User: The target is a Rieske domain-containing protein from Nitrososphaerota: MKTSLKENDVKEGKLVKVGIDKKSIVLTRVTGKLYAMDSVCSHKGGPLEQGKLEGYNLICPWHGGHFDIRNAKASPSTHWVTDLHSYPVSVDSADGKISVDTG
The starting antibody Fv is: VH: EVQLVESGGGLVQPGGSLRLSCAASGYTSDDLIIHWVRQAPGKGLEWIGGILFDDGDTIFSPKFKGRFTISADTSKNTAYLQMNSLRAEDTAVYYCARNPWFAGFRYWGQGTLVTVSS VL: DIQMTQSPSSLSASVGDRVTITCRASSSEVFNLLHWYQQKPGKAPKLLIYSASTLQSGVPSRFSGSRSGTDFTLTISSLQPEDFATYYCQQDYYYFTFGQGTKVEIK
How does it sit?

Model: Structures and outcomes here are all computed, so every effect on binding is a prediction. Numbering runs sequentially along each chain. Heavy-chain CDR-H2 meets target His43, Lys44, His63, His79 and Trp80, while CDR-H3 covers target Pro61, Gly64 and His66. The light chain lies along the target's Lys52 to Ile59 stretch and reaches Ser77.

User: What happens with heavy-chain p.Ile59Leu plus light-chain p.Tyr94Lys?

Model: The isoleucine rests on target Trp80, the tyrosine on target Ser77. The variant ranks far worse. It has no reliable placement, and neither change can be blamed individually.

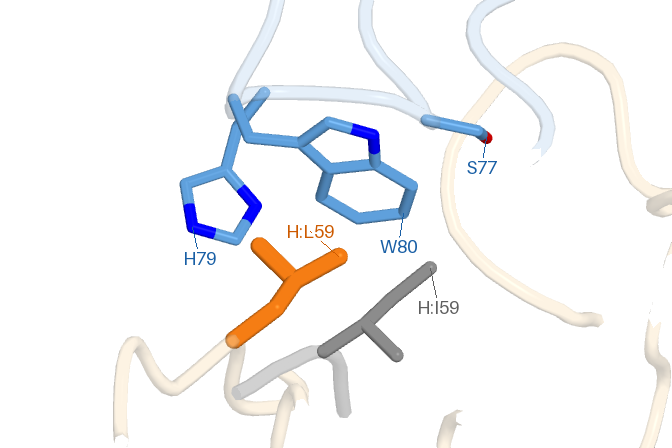
Heavy-chain p.Ile59Leu near target Ser77, His79 and Trp80, with the old side chain gray, the new orange and target residues blue. These views use one predicted model apiece and draw its polar contacts as dashes; only those that persist from model to model count as bonds in the text.

User: And heavy-chain p.Ala103Trp with light-chain p.Tyr94Asn?

Model: The alanine grazes target Lys52, and the tyrosine contacts target Ser77. Binding is predicted to be impaired. The pose is uncertain, so crowding by tryptophan and loss of the tyrosine ring are only possible explanations.

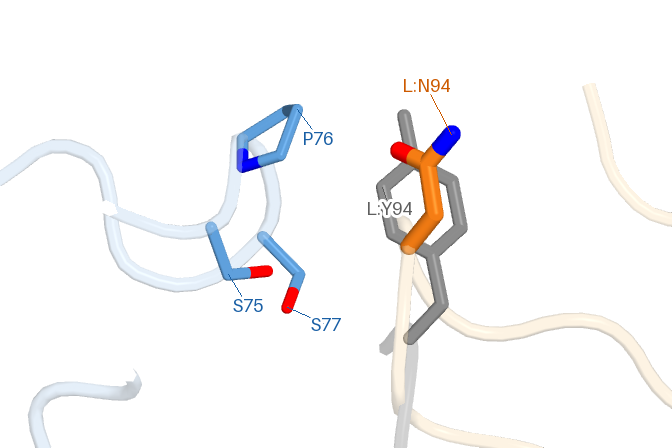
Light-chain p.Tyr94Asn near target Ser75, Pro76 and Ser77.

User: What about light-chain p.Leu33Phe and p.Tyr93Arg?

Model: The leucine touches target Glu54 and Ile59. The tyrosine lies against target Asn57, with a backbone hydrogen bond to target His66. The modelled interface deteriorates sharply. No dependable pose remains to show whether bulk, charge or both are responsible.

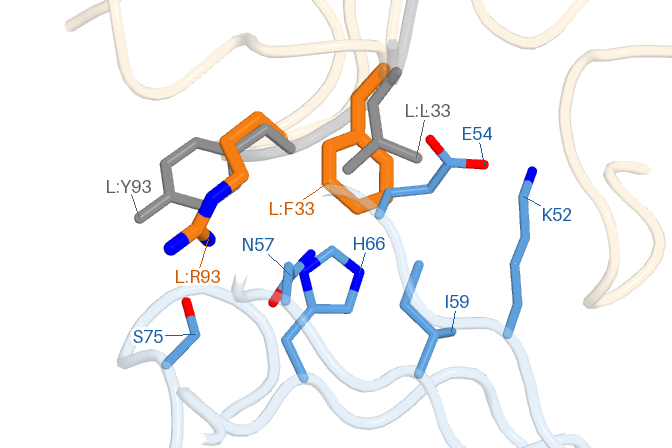
Light-chain p.Leu33Phe and p.Tyr93Arg, overlaid on the parent's pose, near target Glu54, Asn57, Ile59 and His66.

User: How does light-chain p.Phe31Tyr fare?

Model: The phenylalanine covers target Glu54 and Gly55. This variant ranks worse. Tyrosine touches the same residues, so the contacts leave the result unexplained.

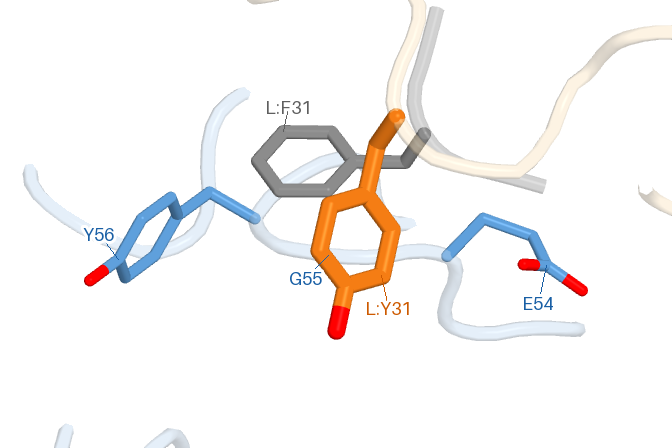
Light-chain p.Phe31Tyr near target Glu54, Gly55 and Tyr56.

User: And heavy-chain p.Phe102Trp?

Model: This phenylalanine sits against target Gly64 and His66. The modelled interface improves, and the variant becomes the parent, the design that subsequent changes build on. Tryptophan keeps those contacts, reaches target Ile59 and Trp80, and hydrogen-bonds to target His66, with a backbone bond to target Lys52. Its larger ring, carrying a hydrogen-bond donor, probably suits this partly polar surface.

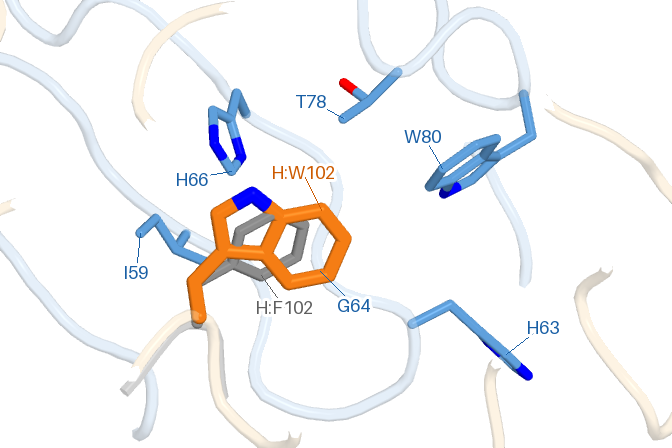
Heavy-chain p.Phe102Trp near target Ile59, Gly64, His66 and Trp80.

User: What does light-chain p.Ser51Thr do?

Model: The serine hydrogen-bonds to target Lys52. Threonine is predicted to impair binding severely. Its extra methyl may not fit, though the pose is too uncertain to tell.

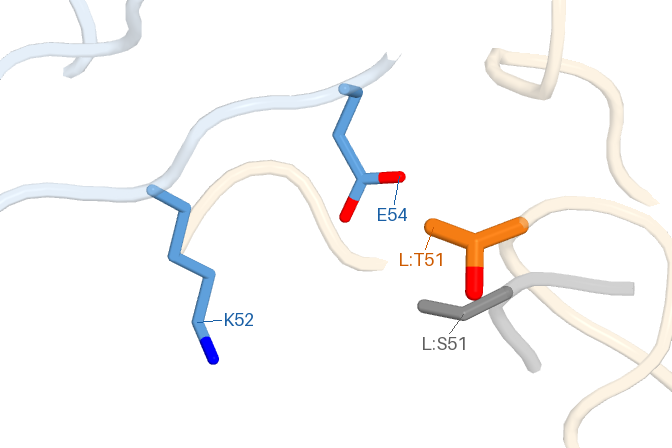
Light-chain p.Ser51Thr near target Lys52 and Glu54.

User: What about heavy-chain p.Asp31Tyr with light-chain p.Leu33Ser?

Model: The aspartate has no consistent target contact, while the leucine meets target Glu54 and Ile59. The pair ranks better, and both carry forward. Tyrosine lies against target Trp62 and His63, and serine only brushes target Glu54. Light-chain hydrogen bonds from Asn32 to target Glu54 and Ser51 to target Lys52 disappear. The new aromatic contact may outweigh these losses, but neither change is isolated.

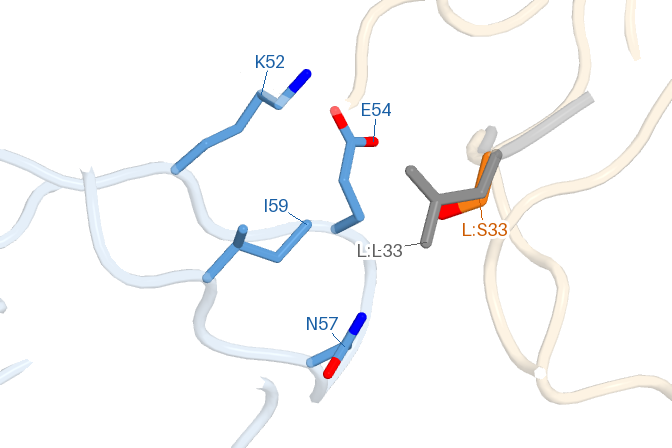
Light-chain p.Leu33Ser near target Lys52, Glu54, Asn57 and Ile59.

User: And light-chain p.Phe31Tyr together with p.Tyr95Gly?

Model: The phenylalanine now contacts target Gly55 and Tyr56, and the tyrosine meets target Ser77. The modelled interface deteriorates. The new tyrosine retains only target Gly55, glycine scarcely reaches target Ser77, and heavy-chain Trp102 leaves target Trp80. Both changes may cost contact surface.

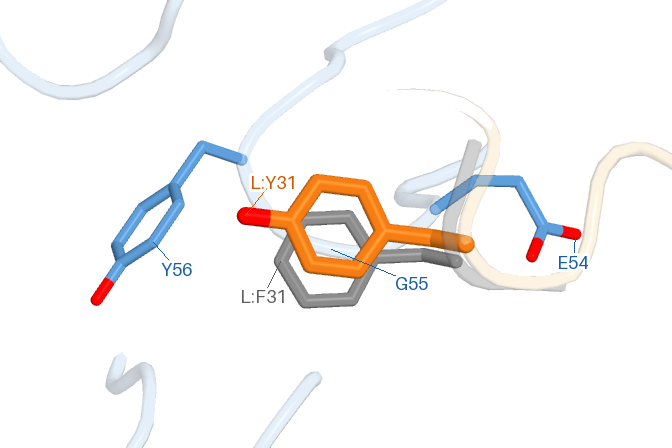
Light-chain p.Phe31Tyr near target Glu54, Gly55 and Tyr56.

User: How about heavy-chain p.Asp54Val?

Model: The aspartate nestles against target His63 and hydrogen-bonds to it. Valine ranks far worse. It merely skims target His43, and heavy-chain Trp101 loses its contacts with target Gly51, Lys52 and Pro61. Valine's side chain cannot hydrogen-bond, so a polar anchor is probably lost.

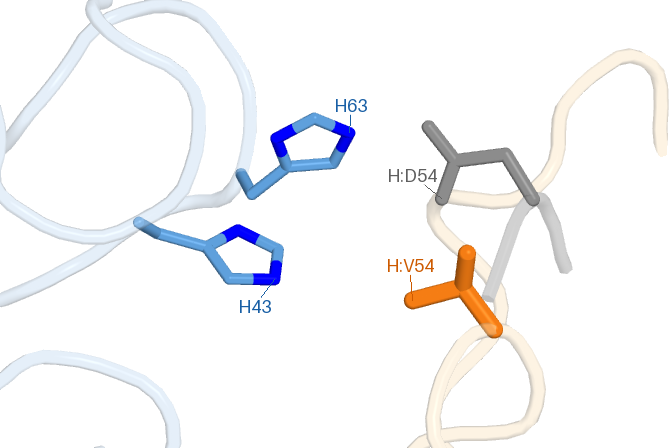
Heavy-chain p.Asp54Val near target His43 and His63.

User: And heavy-chain p.Leu52Thr?

Model: The leucine bridges target His63 and Trp80. The change is predicted to impair binding greatly. No trustworthy pose emerges, and a shorter, more polar side chain may be unable to span those rings.

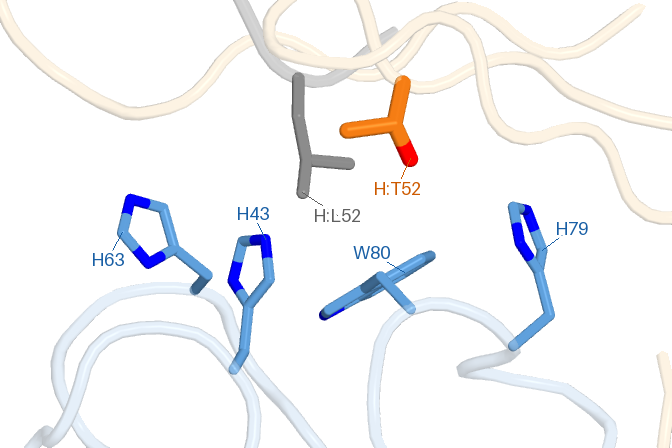
Heavy-chain p.Leu52Thr near target His63 and Trp80.

User: What does heavy-chain p.Ile59Leu do alone?

Model: The isoleucine leans on target Trp80. The ranking is essentially unchanged, and the parent stays. Leucine makes the same contact, so either hydrophobic shape seems acceptable. This points to light-chain p.Tyr94Lys in the earlier pair, although the parent differs.

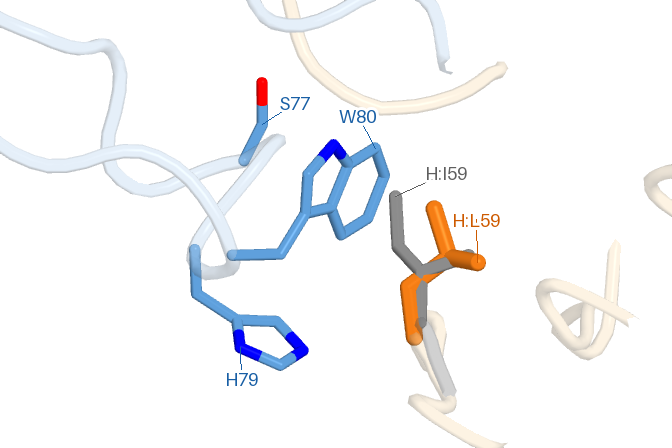
Heavy-chain p.Ile59Leu near target Ser77, His79 and Trp80.

User: What about heavy-chain p.Leu52Tyr?

Model: This replaces the leucine touching target His63 and Trp80. The variant ranks far worse. Its placement is unreliable, but tyrosine may be too bulky for that space.

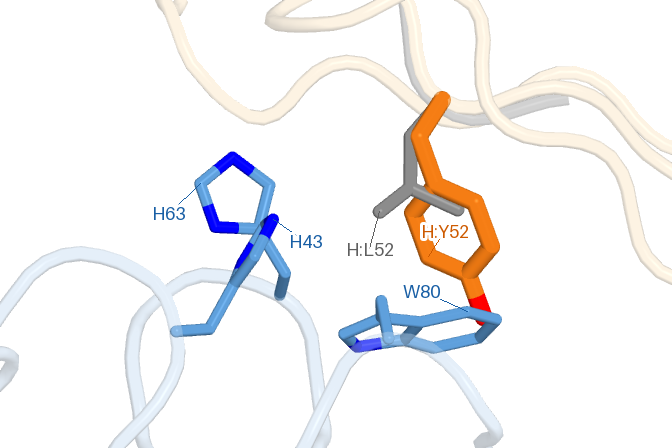
Heavy-chain p.Leu52Tyr, overlaid on the parent's pose, near target His43, His63 and Trp80.

User: And heavy-chain p.Leu52Val with p.Ile59Leu?

Model: Both original residues touch target Trp80, and the leucine also meets target His63. The modelled interface deteriorates badly, leaving no credible pose. Since p.Ile59Leu alone is neutral, valine is the likely cause, suggesting that shape matters alongside hydrophobicity.

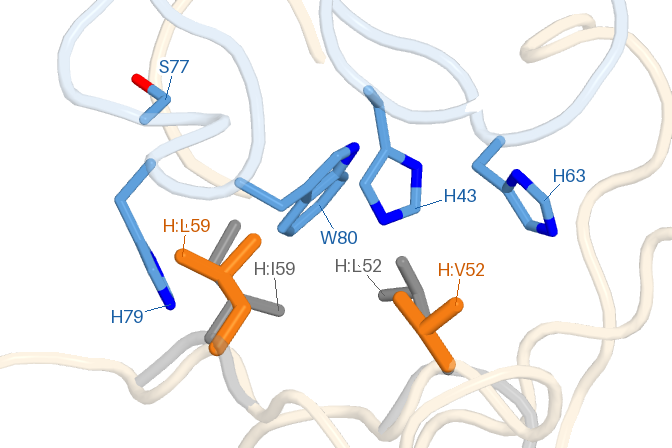
Heavy-chain p.Leu52Val and p.Ile59Leu near target His63, His79 and Trp80.

User: How does light-chain p.Asn32Leu fare?

Model: The asparagine has only slight contact with target Glu54. Leucine ranks far worse. It meets target Gly55, and light-chain Phe31 reaches target Val30 and Thr31. Backbone hydrogen bonds from heavy-chain Trp101 and Trp102 to target Lys52, and from light-chain Tyr93 to target His66, vanish. The binder seems to shift out of register.

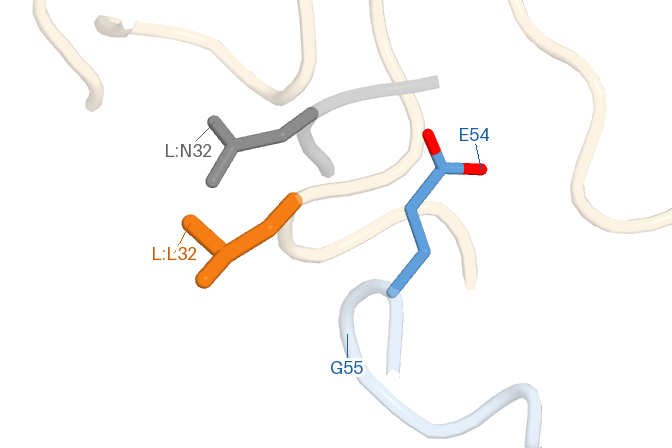
Light-chain p.Asn32Leu near target Glu54 and Gly55.

User: And light-chain p.Asp92Tyr?

Model: The aspartate just grazes target His66. Tyrosine is predicted to improve binding and joins the parent. It lies against target Glu54 and Ile59 and hydrogen-bonds to that glutamate, while heavy-chain Trp101 moves toward target Ile59, His63 and Gly64. Replacing a negative charge with a donor probably suits this acidic spot.

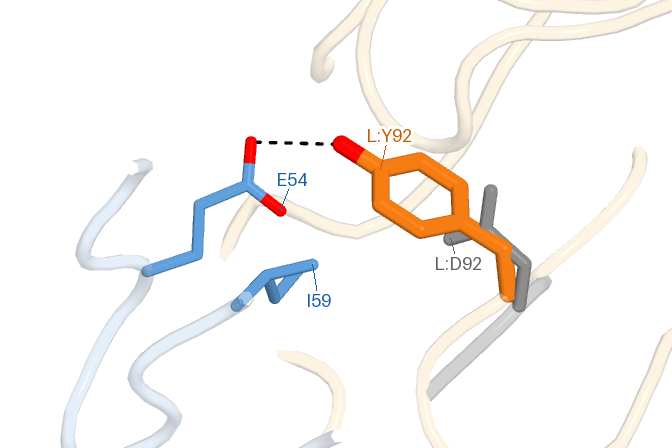
Light-chain p.Asp92Tyr near target Glu54 and Ile59.

User: What about heavy-chain p.Pro100Arg with p.Trp101Pro?

Model: The proline makes no lasting target contact. The tryptophan touches target Ile59, Gly64, His66, Thr78 and Trp80, and hydrogen-bonds to the backbone of target His63. The variant ranks better and becomes the parent. Arginine stays clear of the target, the new proline keeps only target Gly64, and light-chain Ser51 regains its bond to target Lys52. The contacts hardly explain the gain, though moving the proline may reshape the loop favorably.

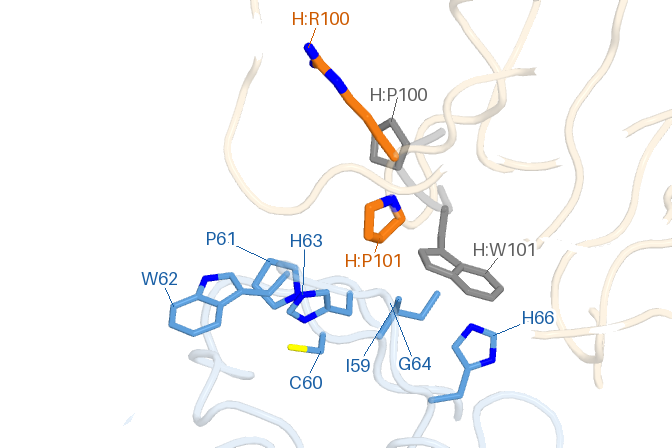
Heavy-chain p.Pro100Arg and p.Trp101Pro near target Ile59, His63, Gly64 and His66.

User: And heavy-chain p.Leu52Ala?

Model: The leucine still spans target His63 and Trp80. Alanine is predicted to impair binding. It hardly reaches the histidine and loses the tryptophan. A new hydrogen bond from heavy-chain Asp57 to target His43 apparently cannot make up for the missing packing.

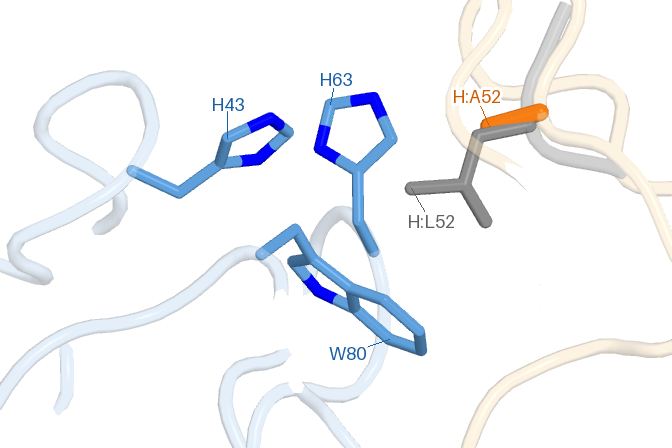
Heavy-chain p.Leu52Ala near target His43, His63 and Trp80.

User: Which design is best overall?

Model: It combines heavy-chain p.Asp31Tyr, p.Pro100Arg, p.Trp101Pro and p.Phe102Trp with light-chain p.Leu33Ser and p.Asp92Tyr. It ranks far better than the start, with a confidently modelled interface.
Its sequence is: VH: EVQLVESGGGLVQPGGSLRLSCAASGYTSDYLIIHWVRQAPGKGLEWIGGILFDDGDTIFSPKFKGRFTISADTSKNTAYLQMNSLRAEDTAVYYCARNRPWAGFRYWGQGTLVTVSS VL: DIQMTQSPSSLSASVGDRVTITCRASSSEVFNSLHWYQQKPGKAPKLLIYSASTLQSGVPSRFSGSRSGTDFTLTISSLQPEDFATYYCQQYYYYFTFGQGTKVEIK

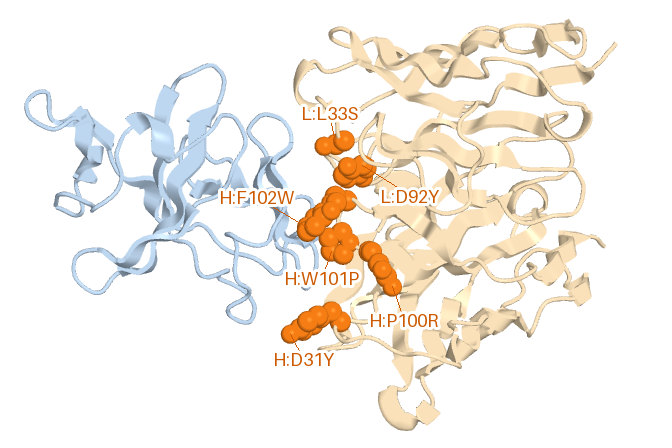
The final complex, with the target pale blue, the binder pale orange and side chains differing from the start as orange spheres.

User: What does this target want from a binder?

Model: Around target His63 and Trp80, the predictions favor heavy-chain Leu52 for its fit, Asp54 as a hydrogen-bond partner, and isoleucine or leucine at 59. They also favor the large ring of heavy-chain Trp102, which ends up against target Gly51, Lys52, Ile59 and Pro61. Heavy-chain Tyr31, Arg100 and Pro101 are supported only as parts of pairs.

Near target Lys52 and Glu54, they favor hydroxyl groups, from light-chain Ser51, Tyr92 and possibly Ser33, with phenylalanine at 31 and asparagine at 32. Keeping light-chain Tyr93 against target Asn57, and Tyr94 and Tyr95 against target Ser77, looks prudent, though that evidence comes from paired changes.

The predictions argue against resizing heavy-chain Leu52, putting hydrophobic residues at heavy-chain 54 or light-chain 32, and even the small additions of a hydroxyl to light-chain Phe31 or a methyl to light-chain Ser51.